Target, a type II toxin-antitoxin mRNA interferase toxin of the RelE/StbE family from Candidatus Peregrinibacteria: MRIRIINTLPKFDKNWDSLSKESQTRAFKTIELFRVNPLHPSLRLHRLHGHLKKYWSISVDLHIRIILRFEGDTAHFFSIGTHALYKKK

Starting binder, a 121-residue nanobody: EVQLVESGGGTVQPGGSLRLSCEVSGTSLRILREGWDRQAPGKQRELVATIDYDGTTFYADSVKGRFAISRDKDKNTVYLEMNNLKPEDTAVYYCDVMTPLGGGNTYEWSWGQGTQVTVSS

The site had two parts. The binder's CDR3 ran along a target strand, making backbone hydrogen bonds to Arg4, Ile6 and Thr8. CDR1, CDR2 and the framework faced a target helix carrying Phe28, Lys29, Glu32, Arg35 and Val36, and the framework also reached the target's Arg2 and Asn37. Numbering is sequential along each chain, not by an antibody scheme.

Every structure and binding verdict here came from computation, not from experiment. Each variant carried one binder mutation and was compared with the reference, meaning the best design up to that point.

The first variant changed Thr56 to Ser in CDR2, where the threonine had no consistent contact with the target. It was predicted to be about as good a binder as the reference. Serine made no lasting contact either, so the missing methyl group probably mattered little. The starting design remained the reference.

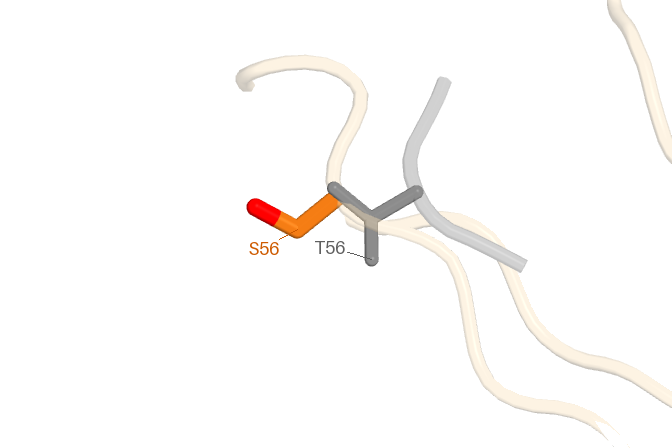
Thr56 to Ser, with no target residue near enough to draw; close-ups show the old side chain in gray, the new one in orange and target residues in blue. Dashes in these pictures mark polar contacts in a single prediction; the text counts only contacts that most of the models share.

Next came Phe58 to Asn, replacing a CDR2 ring that rested against the target's Lys29. Relative to the reference, this was predicted to bind worse. The complex could not be modelled reliably, so the new contacts were unknown, but a short polar amide was plausibly a poor partner for the lysine's hydrocarbon stem.

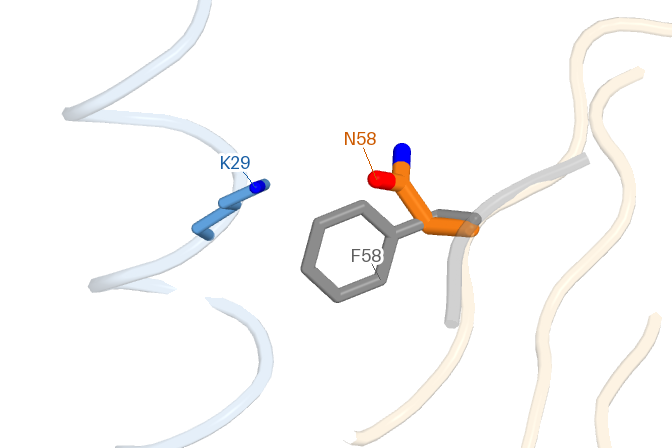
Phe58 to Asn beside the target's Lys29.

Tyr107 to Thr altered a CDR3 residue whose backbone hydrogen-bonded to the target's Ile6. With this variant, the computed interaction was disfavoured, and no dependable binding geometry emerged. Any such side chain leaves the backbone able to bond, so the tyrosine may have contributed by supporting the loop's shape.

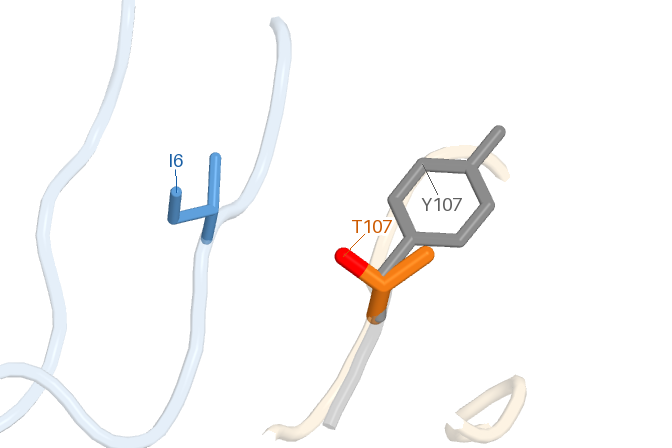
Tyr107 to Thr beside the target's Ile6.

Glu108 to Asp shortened the next CDR3 residue, which formed a salt bridge with the target's Arg4 and lay against Ile5. The mutation compromised predicted affinity, and the binder's placement became uncertain. Aspartate keeps the charge but is one methylene shorter, which may have left it unable to serve both partners.

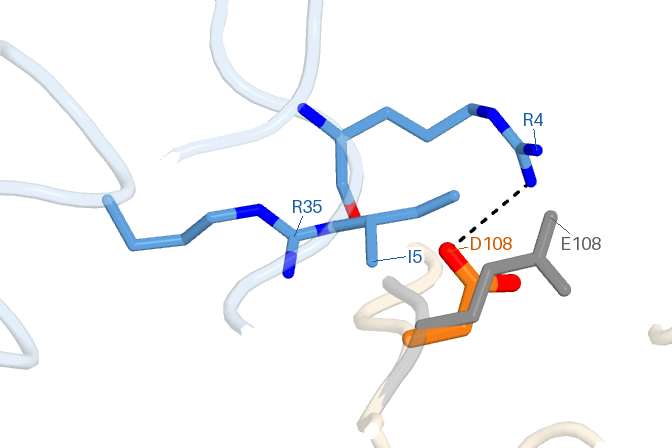
Glu108 to Asp with the target's Arg4, Ile5 and Arg35.

In CDR1, Arg33 to Gln replaced a residue that touched the target's Phe28 and formed a salt bridge with Glu32. When binding was modelled, the mutation helped. Gln33 hydrogen-bonded to Glu32, and the binder's Asp96 gained a salt bridge with the target's Arg2. A neutral amide may have satisfied Glu32 without bringing positive charge near the target's Arg35. This variant became the reference.

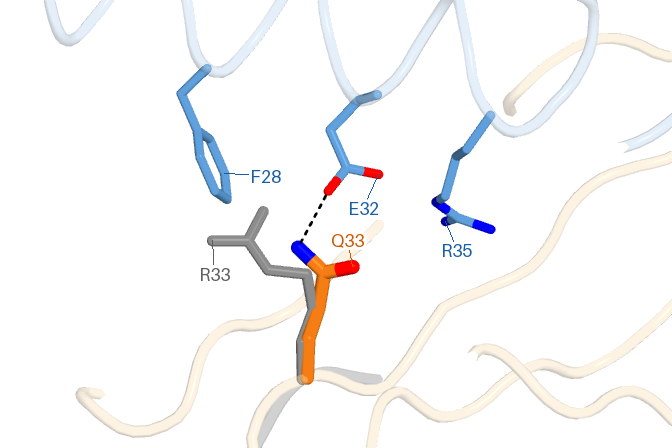
Arg33 to Gln with the target's Phe28, Glu32 and Arg35.

Trp109 to Tyr changed a CDR3 residue that bonded to the backbone of the target's Arg4 and leaned on Ile6 and Arg35. Predicted affinity increased over the reference. Tyrosine kept all of those contacts, while the binder's Thr50 came to rest against the target's Glu32. The smaller ring perhaps let neighbouring residues settle closer to the helix. Tyr109 was carried forward with Gln33.

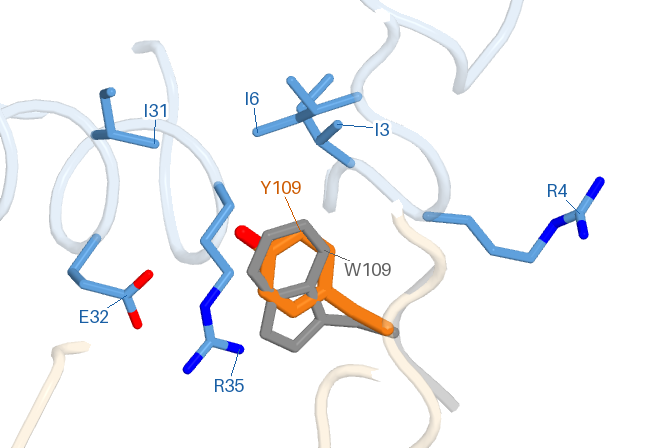
Trp109 to Tyr among the target's Arg4, Ile6, Glu32 and Arg35.

Phe58 to Leu returned to the ring lying on the target's Lys29. This variant was predicted to be a far better binder than the reference. Leucine contacted Phe28 and Glu32 as well as Lys29. Elsewhere, the binder's Thr50 gained a hydrogen bond to Glu32, its Asp61 formed a salt bridge with Lys29, and its Asn105 settled against the target's Thr8. A branched nonpolar side chain probably fitted the helix surface better than a flat ring, while keeping the greasy character that asparagine lacked. The reference now held Gln33, Leu58 and Tyr109.

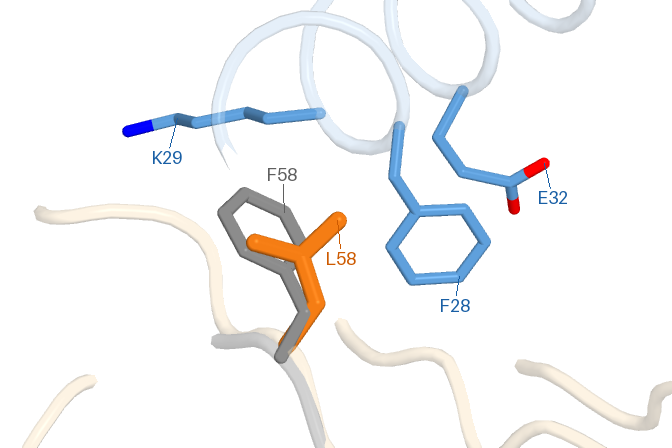
Phe58 to Leu with the target's Phe28, Lys29 and Glu32.

Thr56 to Asn revisited the CDR2 position that had no regular partner on the target. By the calculation, it probably bound about the same as the reference. Asparagine also stayed clear of the target, and although the salt bridge from the binder's Asp96 to Arg2 dropped out, there was no evident cost. Thr56 was kept.

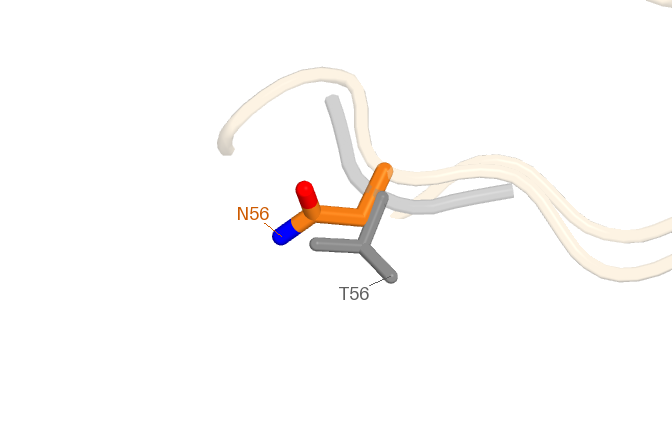
Thr56 to Asn, with no target residue close enough to show.

Thr50 to Leu replaced a CDR2 residue that both touched and hydrogen-bonded to the target's Glu32. Interaction with the target was predicted to be disfavoured. Leucine contacted Phe28 and Glu32 but had no hydroxyl to offer. The binder's Leu47 also lost the target's Glu32 and Leu33, and the Asp61 bridge to Lys29 disappeared, suggesting that the extra bulk displaced nearby residues from the helix.

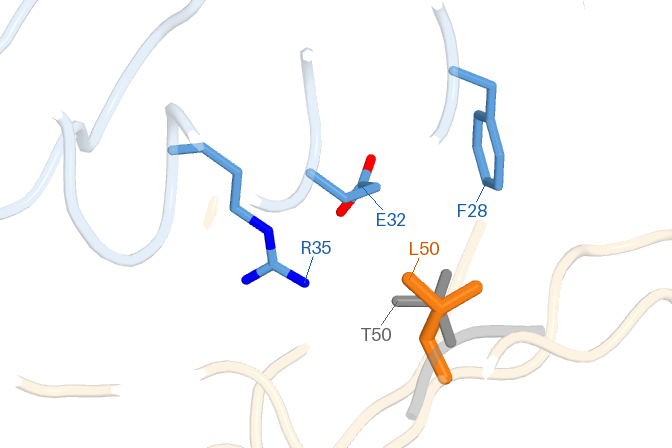
Thr50 to Leu with the target's Phe28, Glu32 and Arg35.

Tyr107 to Ser again changed the residue paired with the backbone of the target's Ile6. The mutation severely compromised computed affinity. The backbone bond survived, but the binder's Thr50 lost its contacts with Glu32. Local contacts did not explain so large a drop, though the serine and threonine results together suggested a structural role for the ring.

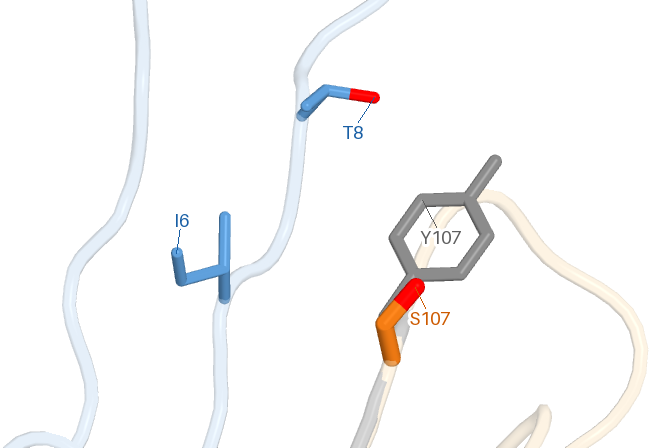
Tyr107 to Ser near the target's Ile6 and Thr8.

Ser28 to Thr added a methyl group at a CDR1 position with no persistent target contact. In the modelling, this hurt binding. Threonine did not engage the target either, yet the binder's Thr50 lost its hydrogen bond to Glu32, and its Asn105 lost a contact with Thr8 and a hydrogen bond to Asp13. The effect was presumably indirect, and its cause was unclear.

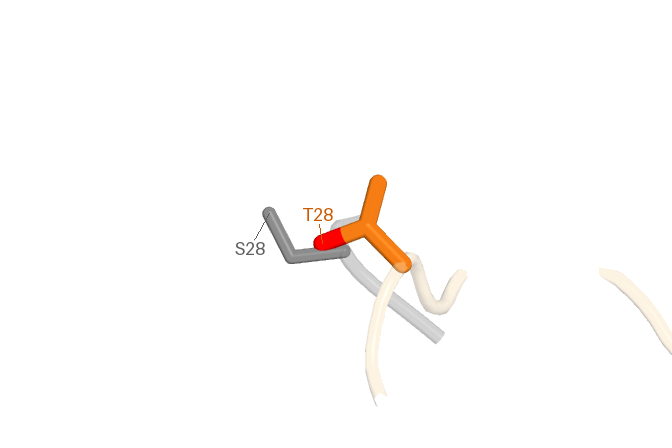
Ser28 to Thr, with no target residue within drawing range.

Tyr109 to Thr removed a ring that by now lay against the target's Arg4, Ile6 and Arg35, at a position also bonded to the Arg4 backbone. Predicted affinity fell far below the reference. Threonine kept the backbone bond and both touched and hydrogen-bonded to Arg35, but no longer rested on Arg4 or Ile6. The binder's Asp37 lost its bridge to Arg2, and Leu47 and Thr50 lost interactions with Glu32, although Gln33 gained one. Spanning strand and helix seemed to need an aromatic ring, with tyrosine a better size than tryptophan.

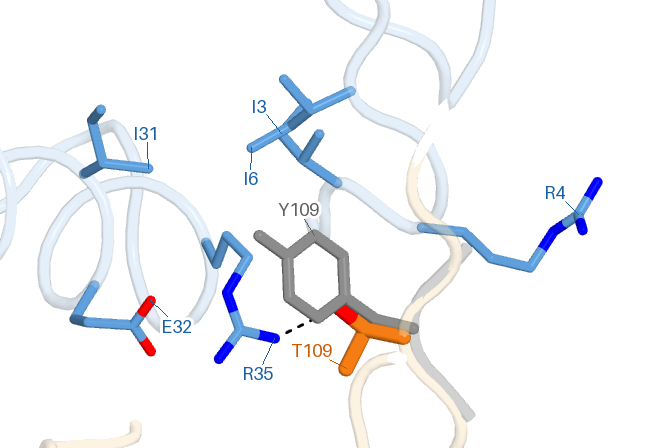
Tyr109 to Thr among the target's Arg4, Ile6, Glu32 and Arg35.

Leu58 to Gln put an amide where leucine had touched the target's Phe28, Lys29 and Glu32. The variant was predicted to be a far worse binder than the reference. Glutamine reached only Phe28, and the binder lost the links from Leu47 to Leu33 and Asp61 to Lys29, along with the Thr50 hydrogen bond. As with asparagine, a polar group appeared ill suited to this patch.

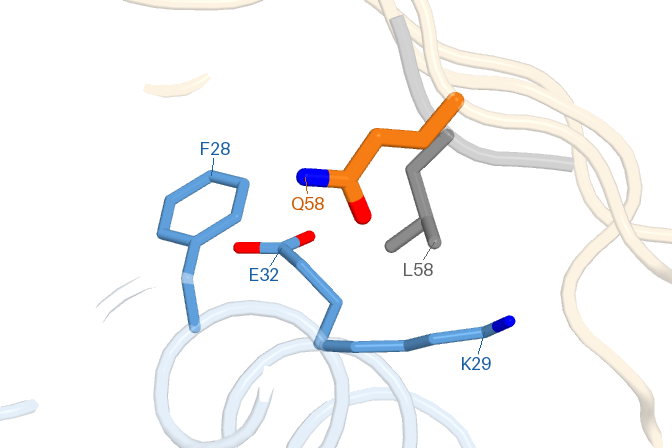
Leu58 to Gln with the target's Phe28, Lys29 and Glu32.

Asp96 to Phe replaced a CDR3 carboxylate that formed salt bridges with the target's Arg2 and Arg35. Relative to the reference, it was expected to bind far worse. The ring merely lay against Arg35. The binder's Asp37 switched its salt bridge from Arg2 to Arg35 and left Val36, while its Gln44 lost contact with Asn37. The likely cost was leaving two arginines with too little counter-charge.

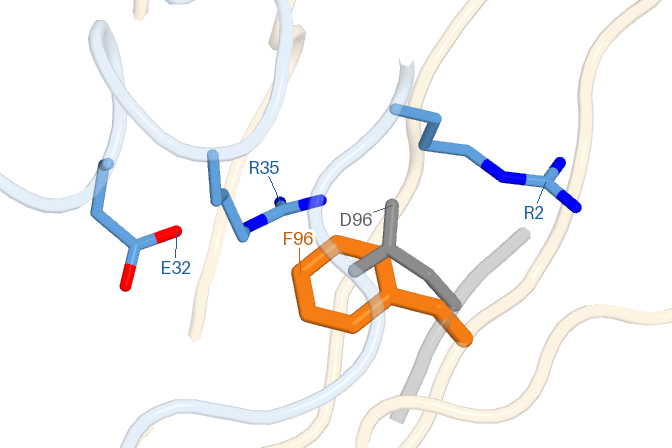
Asp96 to Phe with the target's Arg2, Glu32 and Arg35.

Thr106 to His changed a CDR3 residue that hydrogen-bonded to the target's Asn7. The modelled interaction was strongly disfavoured, and no trustworthy arrangement of the complex was found. The larger imidazole may have disturbed the strand pairing on either side, though there were no contacts to confirm this.

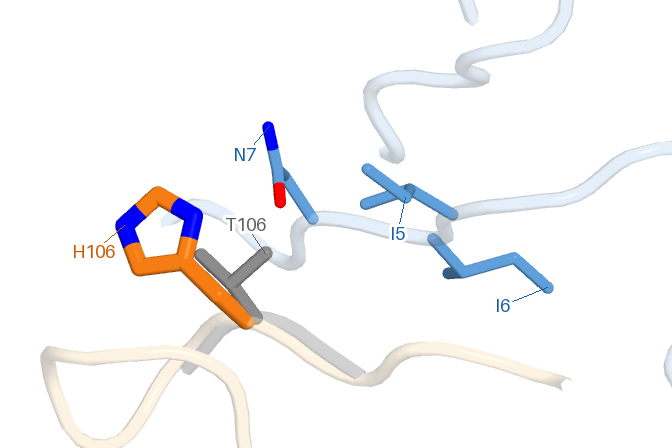
Thr106 to His beside the target's Ile5, Ile6 and Asn7.

Asn105 to Gln lengthened a residue that touched the target's Thr8, bonded to its backbone and hydrogen-bonded to Asp13. The mutation compromised predicted affinity. Glutamine kept both hydrogen bonds but lost the close fit against Thr8, and the binder's Gln33 and Thr50 lost their hydrogen bonds to Glu32. Accommodating the longer amide may have shifted the binder on the helix.

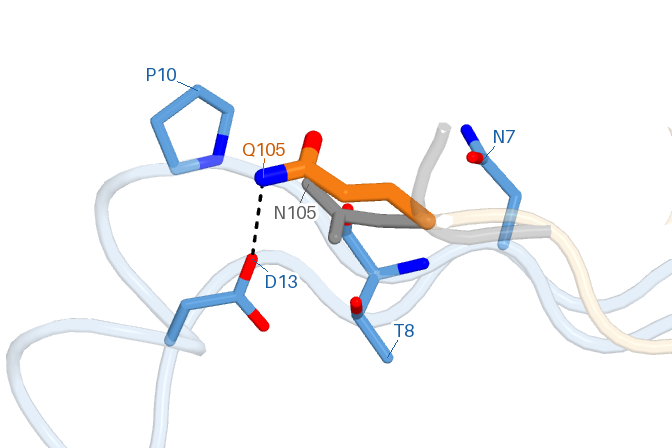
Asn105 to Gln with the target's Asn7, Thr8, Pro10 and Asp13.

Asp96 to Trp put an indole in place of the acid bridging the target's Arg2 and Arg35. When evaluated computationally, it hurt binding badly. Like phenylalanine, tryptophan touched only Arg35, and the binder's Asp37 again left Arg2 and Val36 for Arg35. Tyr109 gained a hydrogen bond to the target's Glu32 while Gln33 lost one. Added bulk apparently could not substitute for a well-placed charge.

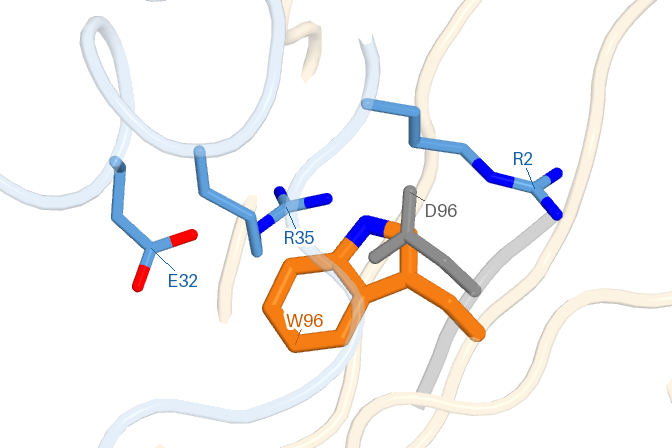
Asp96 to Trp with the target's Arg2, Glu32 and Arg35.

Thr50 to Asn swapped the hydroxyl bonded to the target's Glu32 for an amide. Computed affinity decreased sharply from the reference. Asparagine only grazed Phe28, Glu32 and Arg35. The binder's Tyr109 picked up a hydrogen bond to Glu32, but Gln33 lost its own, Asp96 lost Arg2 and Asn105 loosened from Thr8. Taken with leucine, this suggested that the position needed threonine's compact shape and hydroxyl, since neither polarity nor nonpolar bulk sufficed.

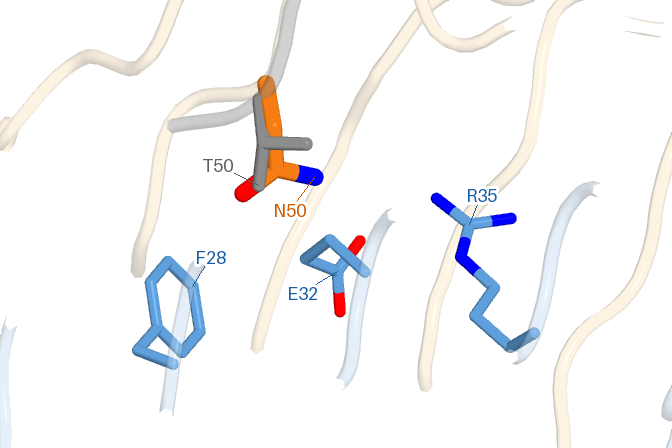
Thr50 to Asn with the target's Phe28, Glu32 and Arg35.

Asp96 to Glu added a methylene to the acid paired with the target's Arg2 and Arg35. This variant was predicted to be a far worse binder than the reference. Both salt bridges remained, but the binder's Thr50 lost its contacts with Glu32 and its Leu47 left Leu33. Charge alone was evidently not enough, and the longer side chain may have held the binder away from the helix.

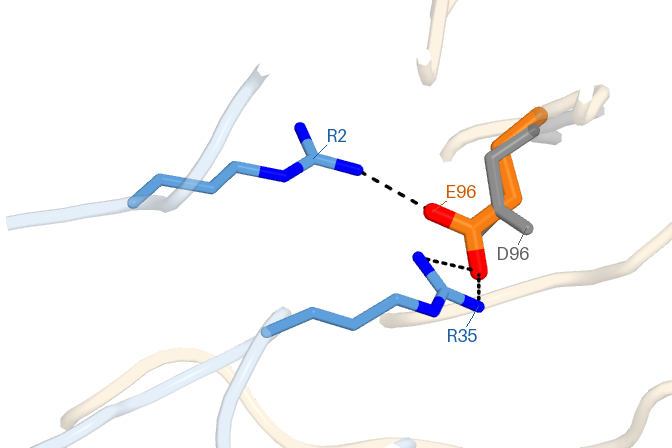
Asp96 to Glu with the target's Arg2 and Arg35.

The best design overall combined Arg33 to Gln, Trp109 to Tyr and Phe58 to Leu. It had a confidently modelled interface and was predicted to bind far better than the start.

Final sequence: EVQLVESGGGTVQPGGSLRLSCEVSGTSLRILQEGWDRQAPGKQRELVATIDYDGTTLYADSVKGRFAISRDKDKNTVYLEMNNLKPEDTAVYYCDVMTPLGGGNTYEYSWGQGTQVTVSS

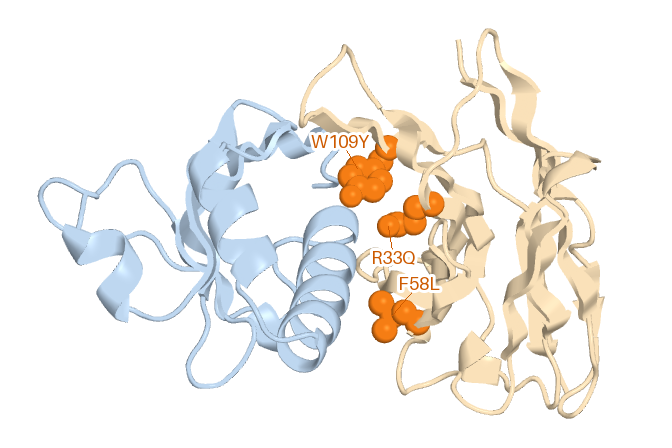
The final complex, with the target in pale blue, the binder in pale orange and side chains that differ from the start as orange spheres.

Along the target's strand, the predictions favoured a CDR3 paired backbone to backbone, with Asn105 at Thr8 and Asp13, Thr106 at Asn7, Tyr107 retained, and Glu108 reaching Arg4 and Ile5. Binder position 109 did best with a moderately sized aromatic ring between Ile6 and Arg35. The target's Arg2 and Arg35 called for a short acid, Asp96, with the binder's Asp37 also pairing with Arg2.

On the helix, the predictions favoured a branched nonpolar Leu58 against Phe28, Lys29 and Glu32, with the binder's Asp61 bridging to Lys29. The target's Glu32 was best served by neutral hydrogen-bond donors, Gln33 and Thr50, and the Thr50 bond was missing in many of the variants that fared worse.

The predictions argued against amides at binder positions 50 and 58, small residues at 107 and 109, and extra bulk at 50, 96 or 106. Even a single methylene's difference at 96, 105 or 108 was unfavourable. Position 56 tolerated both small polar replacements, but Ser28 showed that a binder residue without target contacts was not necessarily free to change.